# Antibody Fv substitutions against a bacterial damage-inducible protein

Target, a bacterial damage-inducible protein: MRLILRTSQFKRDVKRLEKRSKDLGKLKDIFLVLARGEELAQRYSDHLLVGQYKGTRECHIEPDWLLIYERTENELILIRTGSHADLFKS

Starting Fv and first parent, numbered sequentially along each chain: VH: QVQLVQSGAEVKKPGASVKVSCKAFGYTNGYSQNHWVRQAPGQGLEWVGWIRAGMGETNYAQKFQGRVTMTRDTSISTAYMELSRLRSDDTAVYYCARDRGGVGWLLIWGQGTMVTVSS VL: DIQMTQSPSSVSASVGDRVTIACRASESLDGYLNWYQQRPGKAPQLLIYATSRLQSGVPSRFSGSGSGTDFTLTINSLQPEDFATYYCQQGDDETLTFGGGTKLEIK

In silico complex, binder last:
Amino acid sequence: MRLILRTSQFKRDVKRLEKRSKDLGKLKDIFLVLARGEELAQRYSDHLLVGQYKGTRECHIEPDWLLIYERTENELILIRTGSHADLFKS
Amino acid sequence: QVQLVQSGAEVKKPGASVKVSCKAFGYTNGYSQNHWVRQAPGQGLEWVGWIRAGMGETNYAQKFQGRVTMTRDTSISTAYMELSRLRSDDTAVYYCARDRGGVGWLLIWGQGTMVTVSS
Amino acid sequence: DIQMTQSPSSVSASVGDRVTIACRASESLDGYLNWYQQRPGKAPQLLIYATSRLQSGVPSRFSGSGSGTDFTLTINSLQPEDFATYYCQQGDDETLTFGGGTKLEIK
């Protein structure tokens, strides 16, 4: 099991999703799979990002609910989570 | 595997500005932060601030607000720190460092750039 | 801002000794205390992250512990190459603060 690390922005993202009454159990289930080093089922659309998040990965908890992360042998870094608008609008 | 290479030593007079560069070689991600940390001769480490590689957002230590500007050019994987209105107590080695995935630990360090401010 | 106080500022010890360096934060930390080693004339290097995890390639004689405001770095069986200055650092993805450093001198 990898050490799970959260950015400060990820913590704020989670608070926002709590206020929107999102089921955070879905998020937890997915990042625990990732922390064990397992591959996500294909329905989660796990892939590498380009552009401003280049080098990180994205998966879809729901069609418009994303998790942006980086995973190494020893760590899982939870970078951002939220809607496409939340994560790609500056 | 990632390496940070900084520009060469600078000698400046009080009141001038200095701009130090830090080029990254190898893979890093766009959410990582390029930090700047300085060390005056015989002194400890002092954090100056960071710029996020992919997005360009910045955060500066309070002490440097108004005198420091951090920029980057993603096309050449290079970050810059410019410090203005230099004074003798700005004499230090300036390090760039890249954090681990945006969590604030400084995994990769450049070799340092000596900036000397003297009249 | 969170202030970090390191003690001692310097310590002399012999090869084979056990050395403990303390770092105290002005307020409780949430798990991101790190330690760096800086050898003379070199850039700092990450030694320990997340309070107790050894960076890759760091010998097992180094260990970190602590919680809340009080943290320690321990070197068991001190070696000549451990002559260096050690810095603790707190921070997240917003701001960072270093301790004042501890210079370790080998007798």

Every structure and outcome here is a model prediction rather than an experimental measurement.

## Trial 1: heavy-chain G30R

In the G30R variant, the predicted interaction with the target is greatly weakened. Glycine in this CDR-H1 position makes a backbone-to-backbone hydrogen bond with target K54. With arginine, the Fv adopts a different pose, in which the new side chain forms a salt bridge with target E58 and rests against F88. The original fit may depend on glycine's small size or backbone freedom. The parent stays.

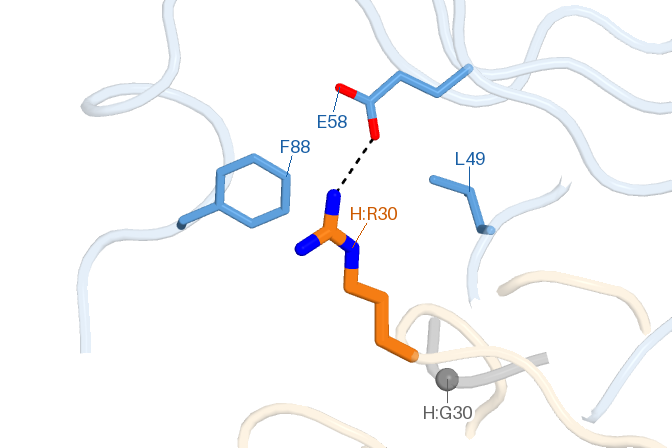
Heavy-chain G30R near target L49, E58 and F88, with the parent laid onto the new pose (old side chain gray, new orange, target residues blue). Only one of the repeated predictions is pictured each time, with dashes for its possible hydrogen bonds; a bond that most other predictions lack is treated as absent in the text.

## Trial 2: heavy-chain Y31H

Predicted annotation for Y31H: affinity-reducing. The CDR-H1 tyrosine lies against target T7, Y53, I79 and R80, whereas histidine retains only I79. The neighboring bond from heavy-chain G30 to target K54 also goes. The smaller, more polar ring probably covers this patch too poorly, and it is dropped.

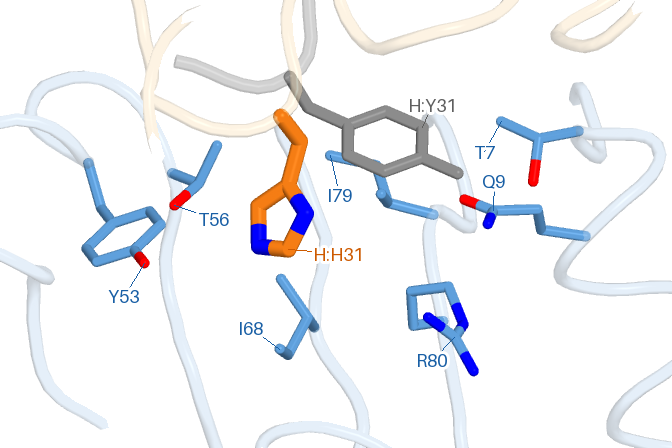
Heavy-chain Y31H among target T7, Y53, I79 and R80.

## Trial 3: heavy-chain R100L

Expected effect on affinity, R100L: detrimental. The CDR-H3 arginine forms salt bridges with target E70 and E75, hydrogen-bonds to T72 and leans on I77. Leucine preserves only the nonpolar I77 contact, which suggests that this acidic patch favors a positive partner. The parent is retained.

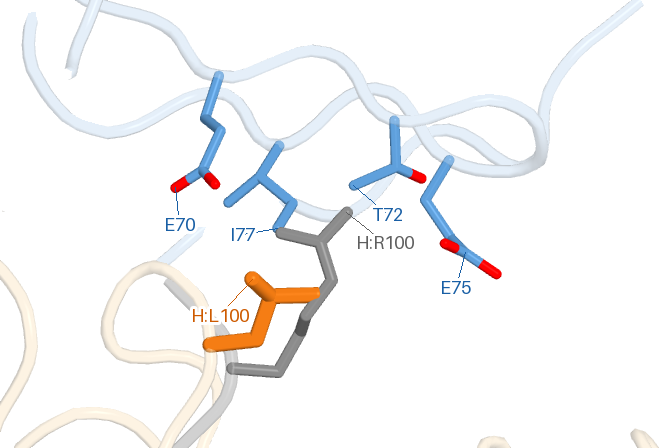
Heavy-chain R100L beside target E70, T72, E75 and I77.

## Trial 4: heavy-chain G101A

The G101A variant is predicted to leave the Fv about as able to bind the target. The CDR-H3 glycine only grazes the surface, while alanine's methyl group meets target I77 and I79. Elsewhere, heavy-chain M55 loses target Y53 and light-chain D93 exchanges partners, so gains and losses may cancel. Alanine is not adopted.

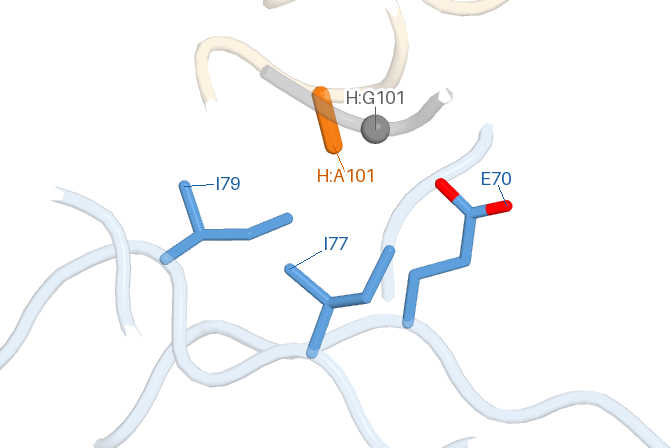
Heavy-chain G101A near target E70, I77 and I79.

## Trial 5: light-chain D93L

With the parent as the baseline, D93L lowers computed affinity. The CDR-L3 aspartate contacts target T7 and hydrogen-bonds to both the backbone and side chain of S8. Leucine hardly reaches S8, and light-chain D92 loses its own bond to that serine. A nonpolar side chain seems ill suited to this polar spot, and aspartate stays.

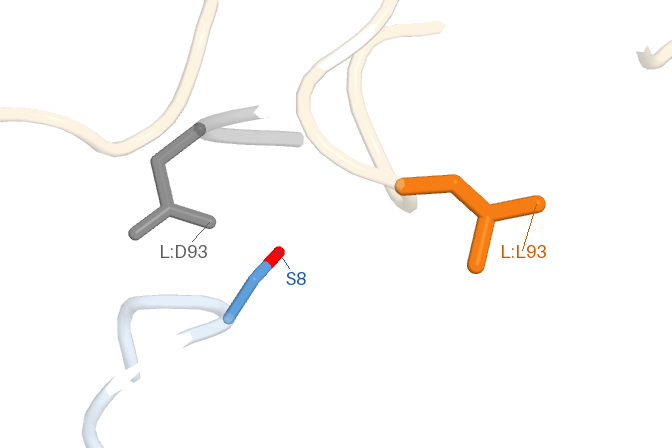
Light-chain D93L at target S8, with the parent laid onto the new pose.

## Trial 6: heavy-chain N29T + light-chain Y32M

If N29T + Y32M is made, binding is predicted to be comparable. In CDR-H1, threonine keeps asparagine's contact with target G55 but not its hydrogen bond to E70. In CDR-L1, methionine keeps tyrosine's contact with target L5 but not its bond to the R6 backbone. Either these bonds matter little, or new packing between heavy-chain W105 and target E75 may compensate. Neither substitution is kept.

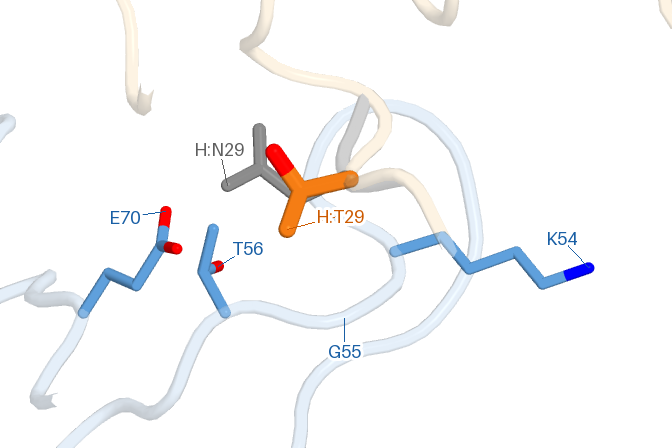
Heavy-chain N29T near target G55, T56 and E70.

## Trial 7: heavy-chain V103T

In the V103T variant, the modelled interaction is weakened. The CDR-H3 valine brushes target L5, R6, T7 and I77, while threonine brushes only T7. The light chain also loses packing against target L5, T7 and E75. Exchanging a methyl for a hydroxyl probably suits these partly hydrophobic surroundings poorly. The parent stays.

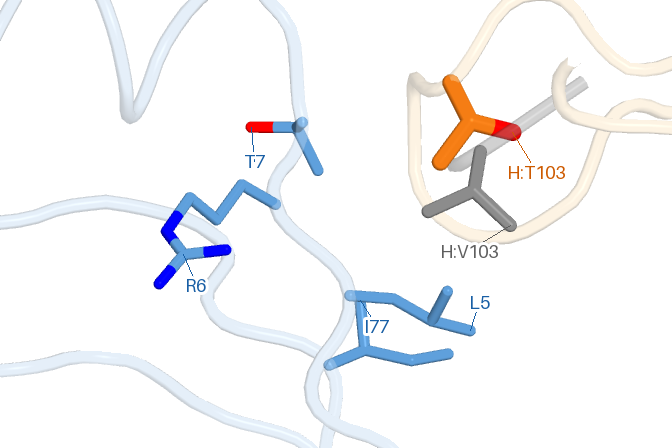
Heavy-chain V103T facing target L5, R6, T7 and I77.

## Trial 8: light-chain Y32I

Predicted annotation for Y32I: affinity-neutral. Isoleucine makes no lasting contact, giving up tyrosine's packing against target L5 and its bond to the R6 backbone. The bond from light-chain D92 to target S8 disappears too. These contacts appear dispensable here, but the parent remains unchanged.

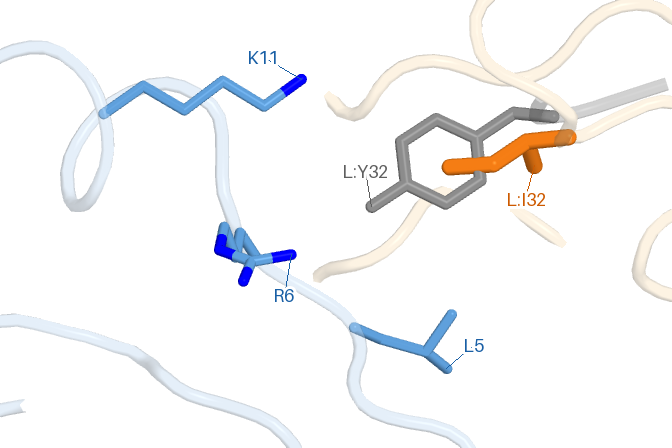
Light-chain Y32I near target L5, R6 and K11.

## Trial 9: heavy-chain V103M

Effect on affinity, V103M: none expected. Methionine settles against target L5, R6, T7 and I77, which valine only skims. Among other shifts, light-chain D93 gains a salt bridge with target R12, while light-chain D30 loses one with target K11. The cost of ordering a flexible side chain may offset the closer packing. Methionine is not kept.

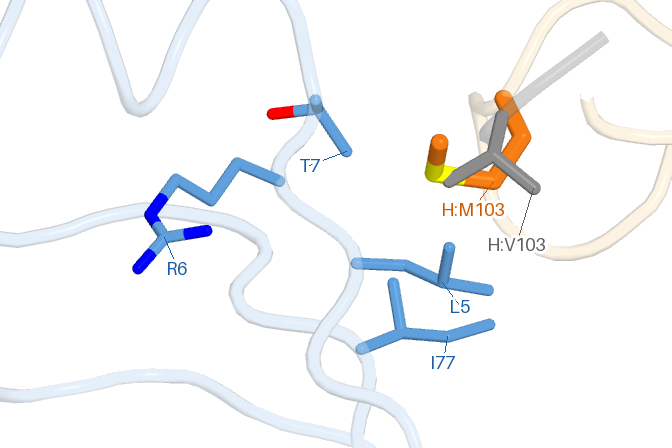
Heavy-chain V103M facing target L5, R6, T7 and I77.

## Trial 10: heavy-chain N29D + G54A

The N29D + G54A variant is expected to leave the Fv less able to bind. Aspartate contacts target T56, but replaces asparagine's hydrogen bond to target E70 with a nearby like charge. In CDR-H2, alanine meets target Y53 where glycine only grazed Q52, and heavy-chain M55 loses its contact with that glutamine. Repulsion is a plausible cause, although neither substitution is tested alone. Both are dropped.

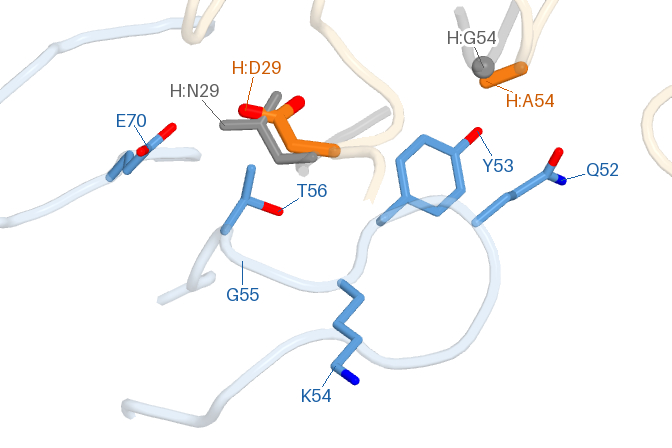
Heavy-chain N29D + G54A near target Q52, Y53, T56 and E70.

## Trial 11: heavy-chain Y31Q + light-chain Y32E

Relative to the parent, Y31Q + Y32E sharply lowers predicted affinity. Glutamine holds target Y53 and I79 but loses T7 and R80, while glutamate gives up target L5 and R6 without finding a stable partner. Trials 2 and 8 point toward the heavy-chain ring as the costlier loss, though the added charge could also contribute. The parent is retained.

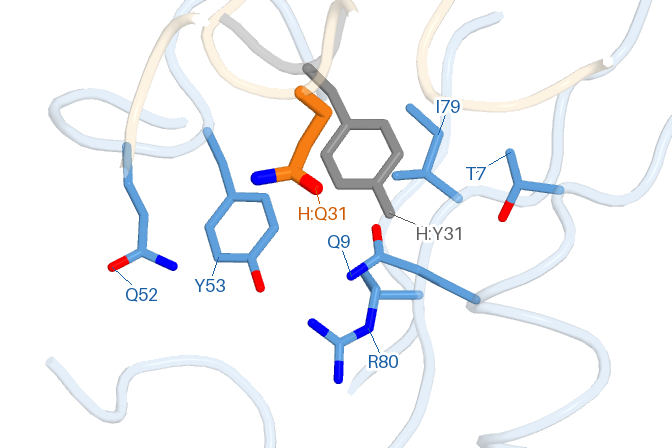
Heavy-chain Y31Q among target T7, Y53, I79 and R80.

## Trial 12: heavy-chain R100L + light-chain E94Q

If R100L + E94Q is made, binding is expected to be poorer. Leucine again removes the salt bridges to target E70 and E75. In CDR-L3, neutral glutamine forfeits glutamate's salt bridge with target R12 and its contact with S8. Since R100L is unfavorable alone, the share due to E94Q is unclear. Neither is carried forward.

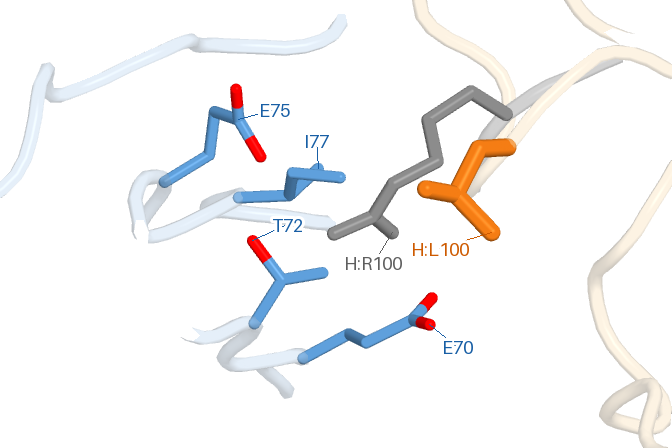
Heavy-chain R100L near target E70, T72, E75 and I77.

## Trial 13: heavy-chain V103L

In the V103L variant, the predicted interaction is strengthened. Leucine turns valine's glancing contacts with target L5, R6, T7 and I77 into steady packing. As with methionine, light-chain D93 gains a salt bridge to target R12 and light-chain D30 trades its salt bridge with target K11 for a backbone hydrogen bond.

Methionine reaches the same target residues, so those contacts alone do not explain the difference. Leucine's branched, less flexible shape may fill the space at lower cost. V103L becomes the parent.

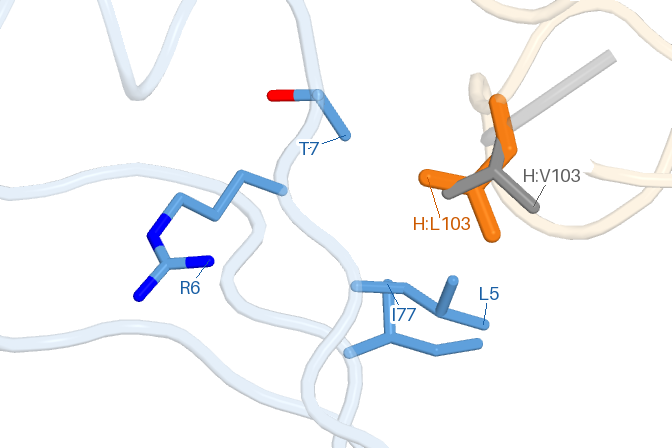
Heavy-chain V103L facing target L5, R6, T7 and I77.

## Trial 14: heavy-chain G101S

Predicted annotation for G101S: affinity-enhancing. Where glycine only skims target T7 and I77, serine hydrogen-bonds to target E70. Alanine made no clear difference in the earlier parent, which suggests that the hydroxyl supplies the benefit. G101S joins V103L in the parent.

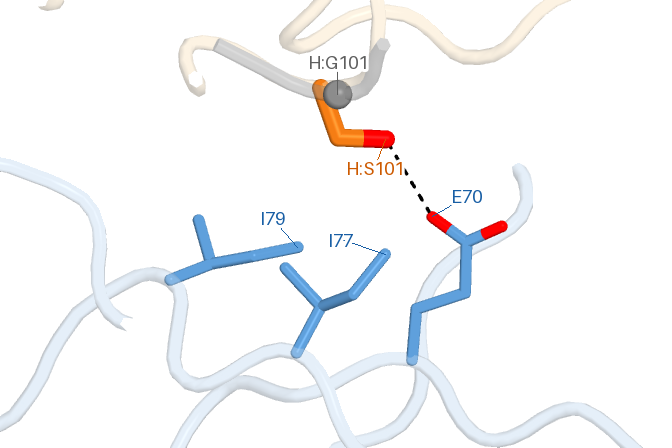
Heavy-chain G101S near target E70, I77 and I79.

## Trial 15: heavy-chain S101R

Expected effect on affinity, S101R: detrimental. Arginine replaces serine's hydrogen bond to target E70 with a salt bridge, bonds to the G55 backbone and lies against T56, I77 and I79. However, heavy-chain Y27 loses its hold on target G55, and heavy-chain N29 its bond to target E70. The long side chain appears to win its contacts at the expense of CDR-H1. Serine stays.

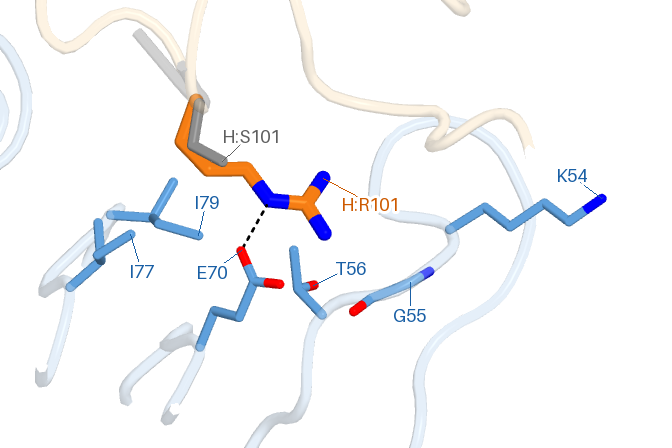
Heavy-chain S101R among target G55, T56, E70, I77 and I79.

## Trial 16: heavy-chain R100K + W105I

The R100K + W105I variant is predicted to leave the Fv better able to bind. In this parent, arginine pairs with target E70; lysine pairs with target E75 instead and keeps the I77 contact. Further along CDR-H3, isoleucine gives up tryptophan's packing against target L5 and makes no persistent contact.

The contacts do not readily explain the gain. Moving the charge toward target E75 might help now that heavy-chain N29 and S101 both engage target E70, but neither substitution can be credited alone. Both enter the parent.

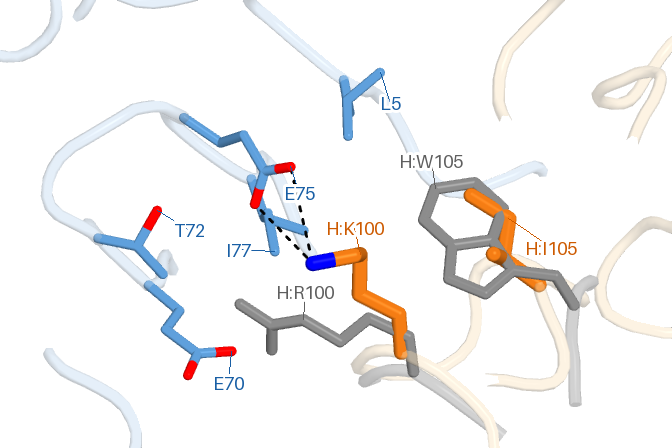
Heavy-chain R100K + W105I near target L5, E70, E75 and I77.

## Trial 17: heavy-chain N29H + Y31F

Against the parent, N29H + Y31F keeps computed affinity near baseline. Histidine preserves asparagine's contact with target G55 and its hydrogen bond to E70. Phenylalanine retains target Y53, I79 and R80 and adds T7 and Q9, suggesting that tyrosine's ring matters more than its hydroxyl. Meanwhile, heavy-chain Y27 loses target G55 and heavy-chain K100 loses target I77. The pair is not adopted.

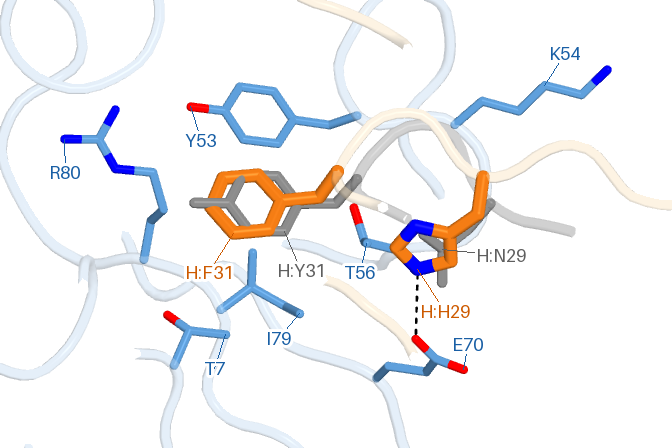
Heavy-chain N29H + Y31F near target T7, Y53, E70, I79 and R80.

## Final design

The best design comes from trial 16 and carries heavy-chain R100K + G101S + V103L + W105I. It is predicted to bind far better than the starting Fv, and its interface is modelled with confidence.

Final sequence: VH: QVQLVQSGAEVKKPGASVKVSCKAFGYTNGYSQNHWVRQAPGQGLEWVGWIRAGMGETNYAQKFQGRVTMTRDTSISTAYMELSRLRSDDTAVYYCARDKSGLGILLIWGQGTMVTVSS VL: DIQMTQSPSSVSASVGDRVTIACRASESLDGYLNWYQQRPGKAPQLLIYATSRLQSGVPSRFSGSGSGTDFTLTINSLQPEDFATYYCQQGDDETLTFGGGTKLEIK

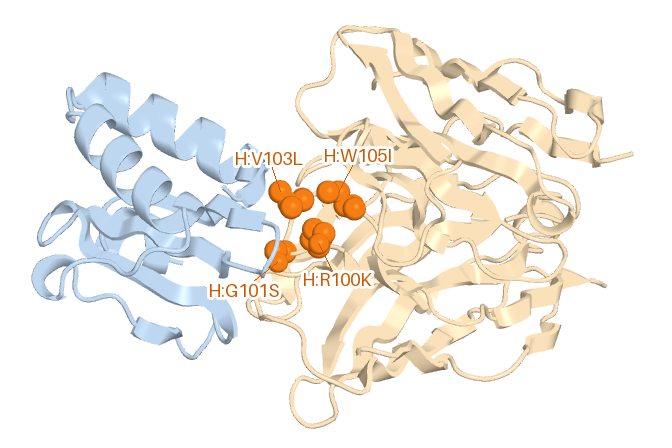
The whole final complex, with the target pale blue, the Fv pale orange and the side chains that differ from the start as orange spheres.

## What this target wants from a binder

In CDR-H3, the predictions favor leucine at heavy-chain 103 against target L5, R6, T7 and I77, a small hydrogen-bond donor at heavy-chain 101 for target E70, and a positive charge at heavy-chain 100 near target E70 and E75.

In CDR-H1, they favor glycine at heavy-chain 30 beside the target K54 backbone, tyrosine or probably phenylalanine at heavy-chain 31 over target Y53, I79 and R80, and, less certainly, a neutral polar residue at heavy-chain 29. Aspartate at light-chain 93 suits target S8 and R12, possibly helped by light-chain E94. The aromatic rings at light-chain 32 and heavy-chain 105 appear replaceable.

The predictions disfavor arginine at heavy-chain 30 or 101, smaller polar residues at heavy-chain 31, threonine at heavy-chain 103, and leucine in place of the charges at heavy-chain 100 or light-chain 93. A negative charge next to target E70 is probably also best avoided.